# Side-chain replacements in a minibinder against an Acinetobacter BLUF domain-containing protein

Target sequence: MNMFHTKKWYFVKGVSRVKLHALCYCSVRRGSHENLLDEIHDILEVAKKFNKKHNITGVLYYSEGRFFQYIEGLERVIEDLFDHIAVDPRHHYVHYFGTNLIYERRFSGWSMKYVQKNSRVELFFKNRGEKTLMSLGLNESNLPDFLDELVLAE

Starting binder sequence: RTAVDDMRDLLETMKDQSPDVLAAVRGAYGEMQRHPREAEDPDWLRRLFAAQIAKYIRTPEDLDTMNILAFIMVRRAERRIRERQ

Computed backbone of the complex, before any changes:
């Protein structure tokens, strides 16, 4: 019995799951200061509608000409969304941090949370001797802490 | 869904990019149309984008755009290969 079943273990494929993933990037905004508020409003309106439809959650952070975005959902869906975001002419110098398996959403209930310059996030940078997202040098070691601050930001 | 299909869709979303980027992307698309089976190979795609960058790209900003485009196309090709396993 046992030896007869070793070659067939992969036939129990019916145990598939919807695996949750997240990705993030940062970028430099392209555009005039005069249009910032209207542009952010338009980005958020489209993002919230699309994300709600596709079960995507996340956060958009903007400060001093820099975007940071983190999105959660089905791997193919969020990667396809990122591909369209990455070529959007409203920003450039896009730095992609990768797509990773996650076990729970950080931004559950937020089709797209928006965080602009904020005292909590400023304190996070100050405690690390930095003033800006750019000077922080986001990487795998500090991203989780940064995301936790964005969850708590108002 | 093929690499040629992916590139066509990307090109349609990029009409507001710089003239040099558009020329490089159109050049890449043309080569992919002539070599559709090779365009499914990630290494071939890397070489294709390197050639278009060398031919058309003049500024650091345009290079950055082309590098992200190359990344997208290679990642999608790798994903299609992975999904067949």
């Amino acid at each position: 019995m046992n030896m007869f079943h070793t070659k067939k273990w992969y036939f129990v494929k019916g145990v598939s799951r919807v695996k949750l993933h997240a990705l993030c990037y940062c970028s430099v905004r392209r555009g005039s200061h005069e249009n910032l508020l209207d542009e952010i409003h338009d980005i958020l309106e489209v993002a919230k509608k699309f994300n709600k439809k596709h079960n995507i959650t996340g956060v958009l952070y903007y400060s001093e000409g820099r975007f940071f975005q983190y999105i959660e959902g089905l791997e193919r869906v969020i990667e396809d969304l990122f591909d369209h975001i990455a070529v959007d002419p409203r920003h450039h110098y896009v730095h992609y941090f990768g797509t990773n398996l996650i076990y729970e959403r950080r931004f559950s209930g937020w089709s797209m949370k928006y965080v602009q310059k904020n005292s909590r996030v400023e304190l996070f940078f100050k405690n690390r001797g930095e003033k800006t997202l750019m000077s922080l040098g986001l990487n795998e070691s500090n991203l989780p802490d940064f995301l936790d601050e964005l969850v708590l930001a108002e | 869904r093929t690499a040629v299909d992916d590139m066509r869709d990307l090109l349609e979303t990029m009409k507001d990019q710089s003239p040099d980027v558009l020329a490089a992307v159109r050049g890449a698309y043309g080569e992919m149309q002539r070599h559709p089976r090779e365009a499914e190979d990630p290494d071939w795609l890397r070489r294709l984008f390197a050639a278009q960058i060398a031919k058309y790209i003049r500024t650091p900003e345009d290079l950055d755009t082309m590098n992200i485009l190359a990344f997208i196309m290679v990642r999608r090709a790798e994903r299609r290969i992975r999904e067949r396993q």

The site comprised a target helix bearing R76, E79, D80, F82, D83, H84, A86 and V87, together with the target's loop residues R30, D88, P89, H92, Y93 and V94 and strand residue Y96. The 85-residue binder met it mainly through helix 4.

Each round made one replacement in the baseline, the best binder up to that point. Every structure and binding outcome described here was computed rather than measured.

## Round 1: T to S at position 13

T to S at position 13 was flagged as probably indistinguishable from the baseline and was not kept. In helix 1, threonine had grazed target H84 and V87, while serine brushed only V87. The lost methyl group apparently contributed little here.

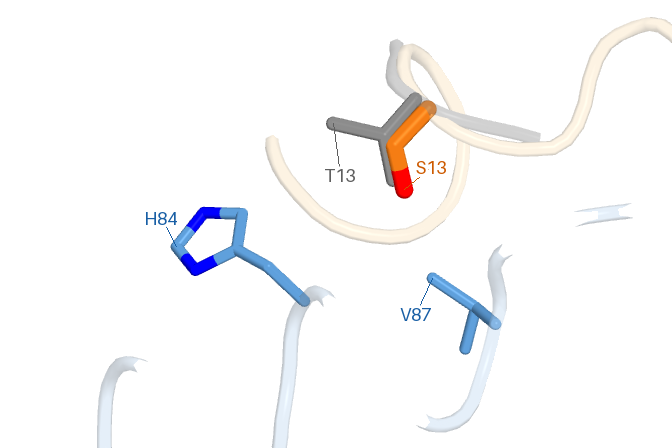
T to S at position 13, with the old side chain gray, the new one orange, and target H84 and V87 blue. The close-ups each come from a single predicted structure, whose polar contacts are dashed; the discussion ignores those that don't recur across predictions.

## Round 2: E to Q at position 61

When E to Q was made at position 61, predicted binding went down, and the baseline stood. This helix 4 glutamate had formed a salt bridge with target R30, hydrogen-bonded to target H92, and rested against target H92 and Y93. Neutral glutamine kept only the Y93 contact, and binder D64 lost its hydrogen bond to that residue's backbone.

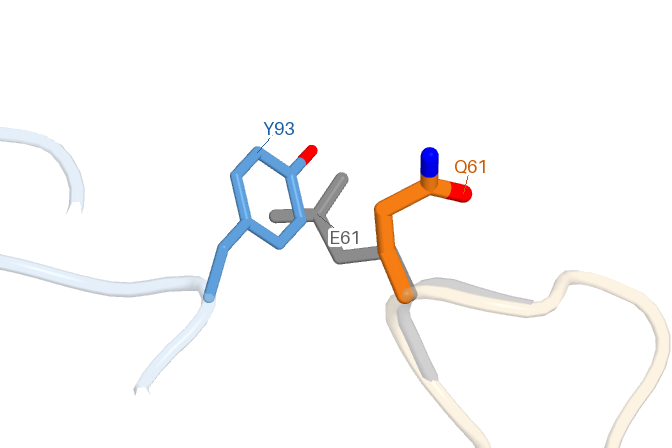
E to Q at position 61 beside target Y93, with the old binder superimposed on the new pose.

## Round 3: E to N at position 61

Following E to N at position 61, the binder was predicted to bind more weakly, so glutamate stayed. The shorter amide likewise gave up target R30 and H92, kept target Y93, and cost binder D64 its hydrogen bond. Neither amide seemed to offer anything in exchange for the charge.

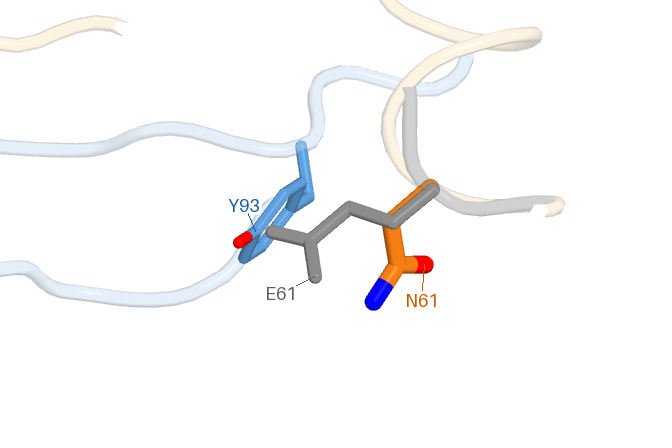
E to N at position 61 beside target Y93, with the old binder superimposed on the new pose.

## Round 4: R to F at position 75

R to F at position 75 registered as probably far looser than the baseline and was dropped. From helix 4, arginine had formed salt bridges with target E79 and D83, which an uncharged ring cannot do. The variant could not be placed reliably on the target.

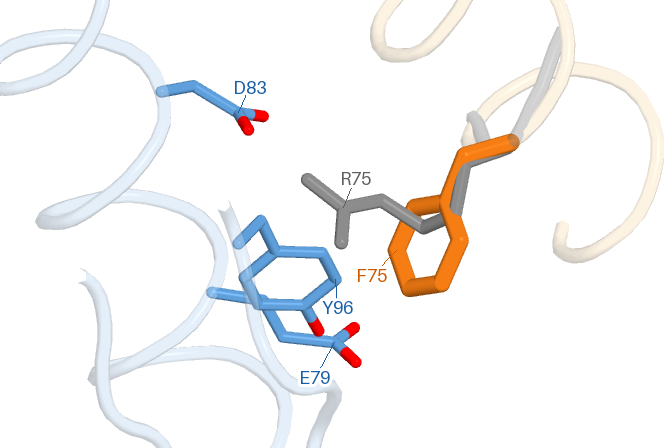
R to F at position 75, overlaid on the earlier pose with target E79, D83 and Y96.

## Round 5: R to D at position 79

With R to D at position 79, computed binding fell sharply, and arginine was retained. This helix 4 residue had paired with target E79 and D80, despite lying against the positive target R76. No dependable pose emerged for aspartate, which those acids would probably repel.

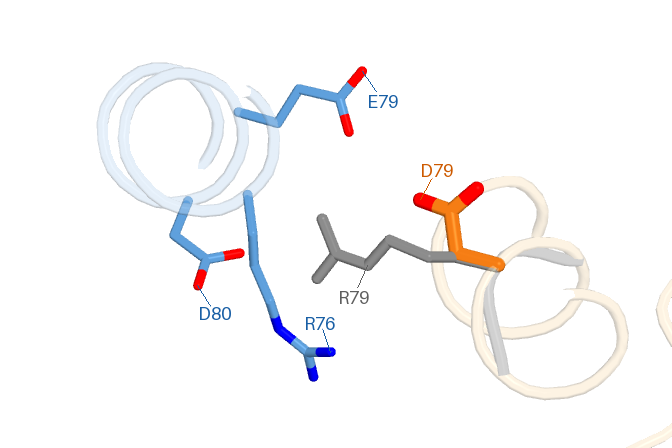
R to D at position 79, overlaid on the earlier pose with target R76, E79 and D80.

## Round 6: R to Y at position 76

After R to Y at position 76, the binder was expected to bind much more weakly, and the baseline held. Binder R76, also in helix 4, had bridged target D80 and D83. The tyrosine variant's placement was uncertain, plausibly because it lacked this charge pairing.

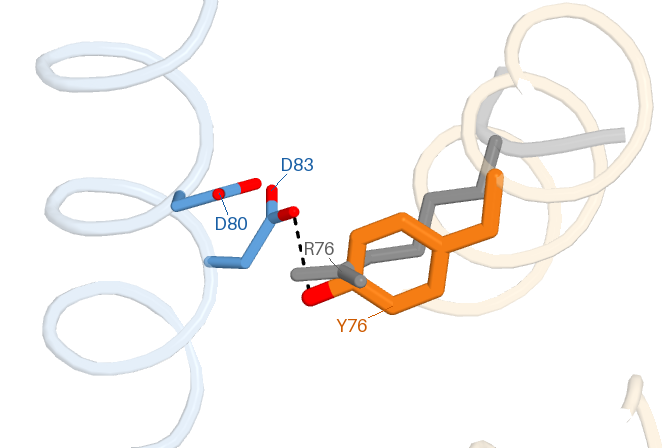
R to Y at position 76, with target D80 and D83.

## Round 7: E to Q at position 83

E to Q at position 83 came out as probably looser than the baseline and was set aside. The helix 4 glutamate's salt bridge with target R76 gave way to a glancing contact. Farther off, binder E61 stopped packing against target H92, so the cost may not have been purely local.

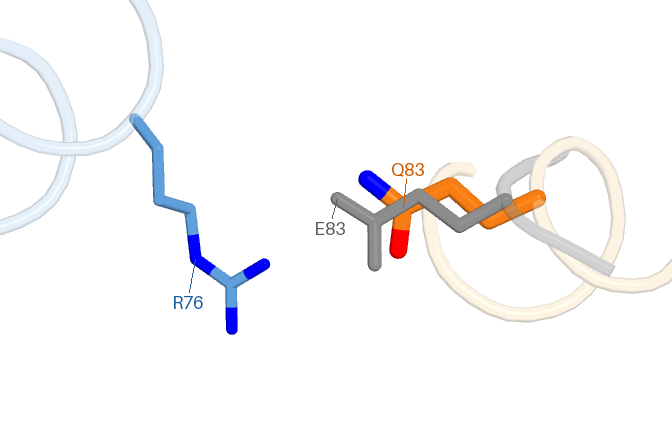
E to Q at position 83, with target R76.

## Round 8: R to L at position 75

When R to L was made at position 75, predicted binding dropped steeply, and arginine stayed. Leucine, like phenylalanine, yielded no trustworthy pose. Together they suggested that hydrophobic bulk could not substitute for salt bridges to target E79 and D83.

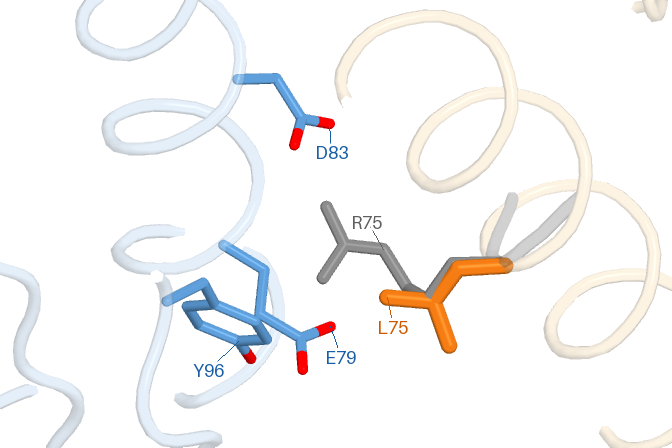
R to L at position 75, overlaid on the earlier pose with target E79, D83 and Y96.

## Round 9: I to Y at position 72

Following I to Y at position 72, modelled binding was weaker, and the replacement was discarded. In helix 4, isoleucine had rested against target D83, and tyrosine also reached target V87. Binder I68 and F71 gained packing against target A86 and F82, respectively, while binder R79 switched its salt bridge from target D80 to D83. These added contacts did not readily explain the decline.

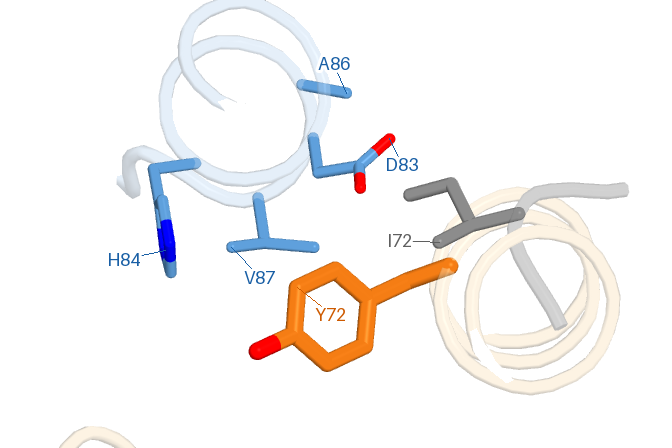
I to Y at position 72, with target D83, H84, A86 and V87.

## Round 10: R to H at position 76

R to H at position 76 was flagged as probably much looser than the baseline and was not adopted. Salt bridges to target D80 and D83 were reduced to a hydrogen bond with D83. Histidine is shorter and mostly neutral, so this result, like tyrosine's, pointed to a need for a long, positive side chain.

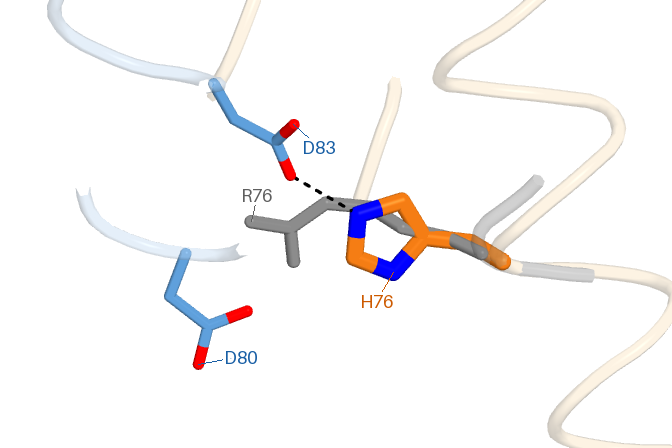
R to H at position 76, with target D80 and D83.

## Round 11: Q to W at position 17

With Q to W at position 17, predicted binding stayed about level, and glutamine remained. This loop residue had skimmed target V87, whereas tryptophan found no lasting contact, and binder E61 no longer packed against target H92. A large ring apparently added nothing without a surface to settle on.

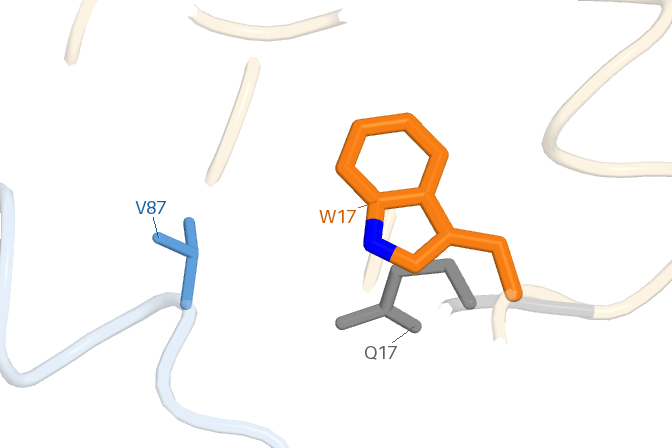
Q to W at position 17, with target V87.

## Round 12: E to A at position 61

After E to A at position 61, the binder was predicted to bind more strongly and became the baseline. Alanine gave up target R30 and H92 but still lay against target Y93, now hydrogen-bonding to it through the binder backbone. In helix 1, L10 gained packing against target D83 and H84, and T13 against target V87.

The amides had lost the same partners and fared worse, so removing the charge could not alone explain the gain. Alanine's small size may have let the binder settle more closely.

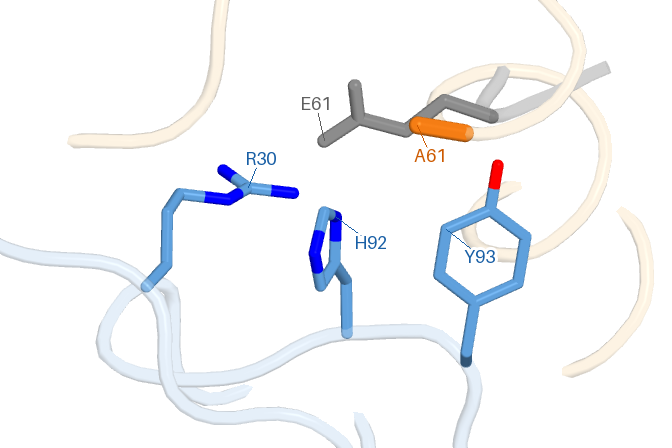
E to A at position 61, with target R30, H92 and Y93.

## Round 13: L to P at position 69

L to P at position 69 registered as probably far looser than the new baseline and was dropped. Leucine had lightly touched target V87, while proline made no stable contact. Binder I68 gained target A86 and V94, but the recently acquired helix 1 packing disappeared. Proline lacks a backbone amide hydrogen and may have distorted helix 4.

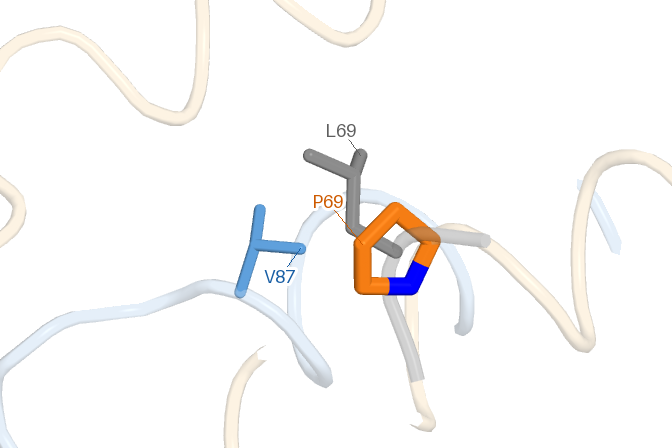
L to P at position 69, with target V87.

## Round 14: M to R at position 14

When M to R was made at position 14, computed binding went down, so methionine stayed. Both side chains packed against target V87 from helix 1, and arginine added a hydrogen bond to its backbone. Binder I68 also gained target A86, and binder R82 paired with target E75. However, binder L10 lost its packing with target D83 and H84, as did binder T13 with target V87, which perhaps outweighed the gains.

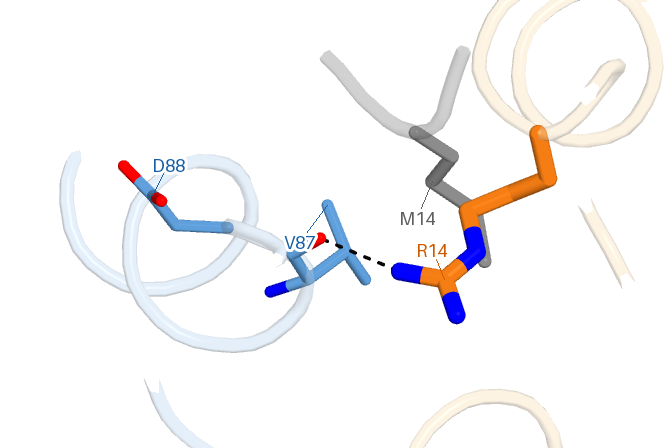
M to R at position 14, with target V87 and D88.

## Round 15: E to R at position 83

Following E to R at position 83, the binder was expected to bind about as strongly as before, and the baseline stood. Arginine lay against target R76, putting like charges where a salt bridge had been. Binder R79 lost contacts with target R76 and D80, and binder D64 lost a hydrogen bond to the backbone of target V94. The contacts left it unclear why arginine was tolerated when glutamine, on the earlier baseline, was not.

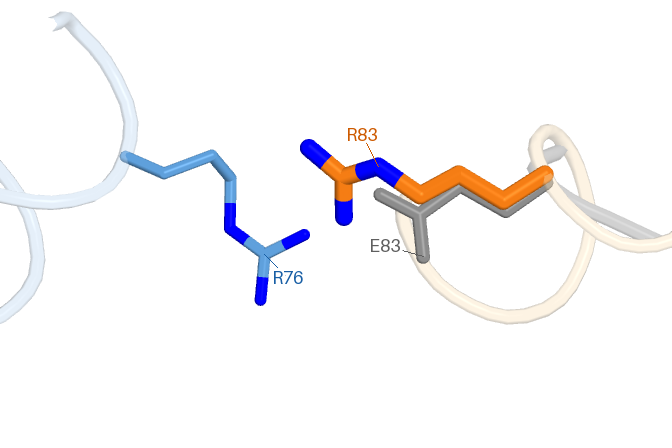
E to R at position 83, with target R76.

## Round 16: T to V at position 13

T to V at position 13 came out as probably far tighter than the baseline and was carried forward. Valine kept threonine's packing against target H84 and V87. Binder L69 now packed against target V87 too, while binder L10 lost target D83.

Valine resembles threonine in shape but has a methyl group in place of the hydroxyl. Since serine had kept the hydroxyl and changed little, the gain plausibly came from presenting a wholly nonpolar surface to target V87.

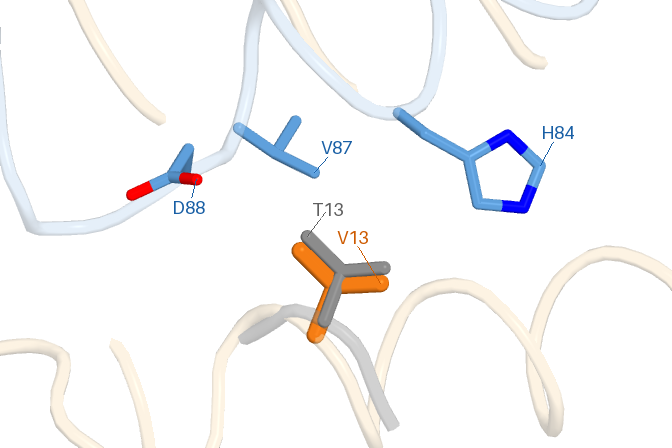
T to V at position 13, with target H84, V87 and D88.

## The design with A61 and V13

The best design combined E to A at position 61 with T to V at position 13. It was predicted to bind far better than the start, with a confidently modelled interface.

Final binder sequence: RTAVDDMRDLLEVMKDQSPDVLAAVRGAYGEMQRHPREAEDPDWLRRLFAAQIAKYIRTPADLDTMNILAFIMVRRAERRIRERQ

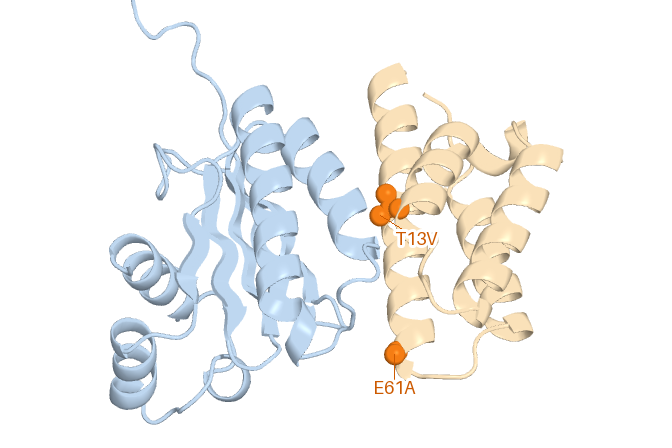
The final complex, with the target pale blue, the binder pale orange, and side chains that differ from the start as orange spheres.

Against this target, the predictions favored arginines at binder positions 75, 76 and 79, facing the acidic patch of target E79, D80 and D83. Around target H84 and V87 they favored nonpolar side chains, notably binder V13 and M14, accompanied by L10 and L69. Beside target Y93, a small alanine at binder position 61 was preferred. Binder D64, I68 and F71 also lined the interface but were never varied.

The predictions disfavored neutral or acidic replacements for those arginines, amides at binder positions 61 and 83, tyrosine in place of binder I72, arginine at position 14, and proline within helix 4. Added contacts alone did not ensure stronger predicted binding.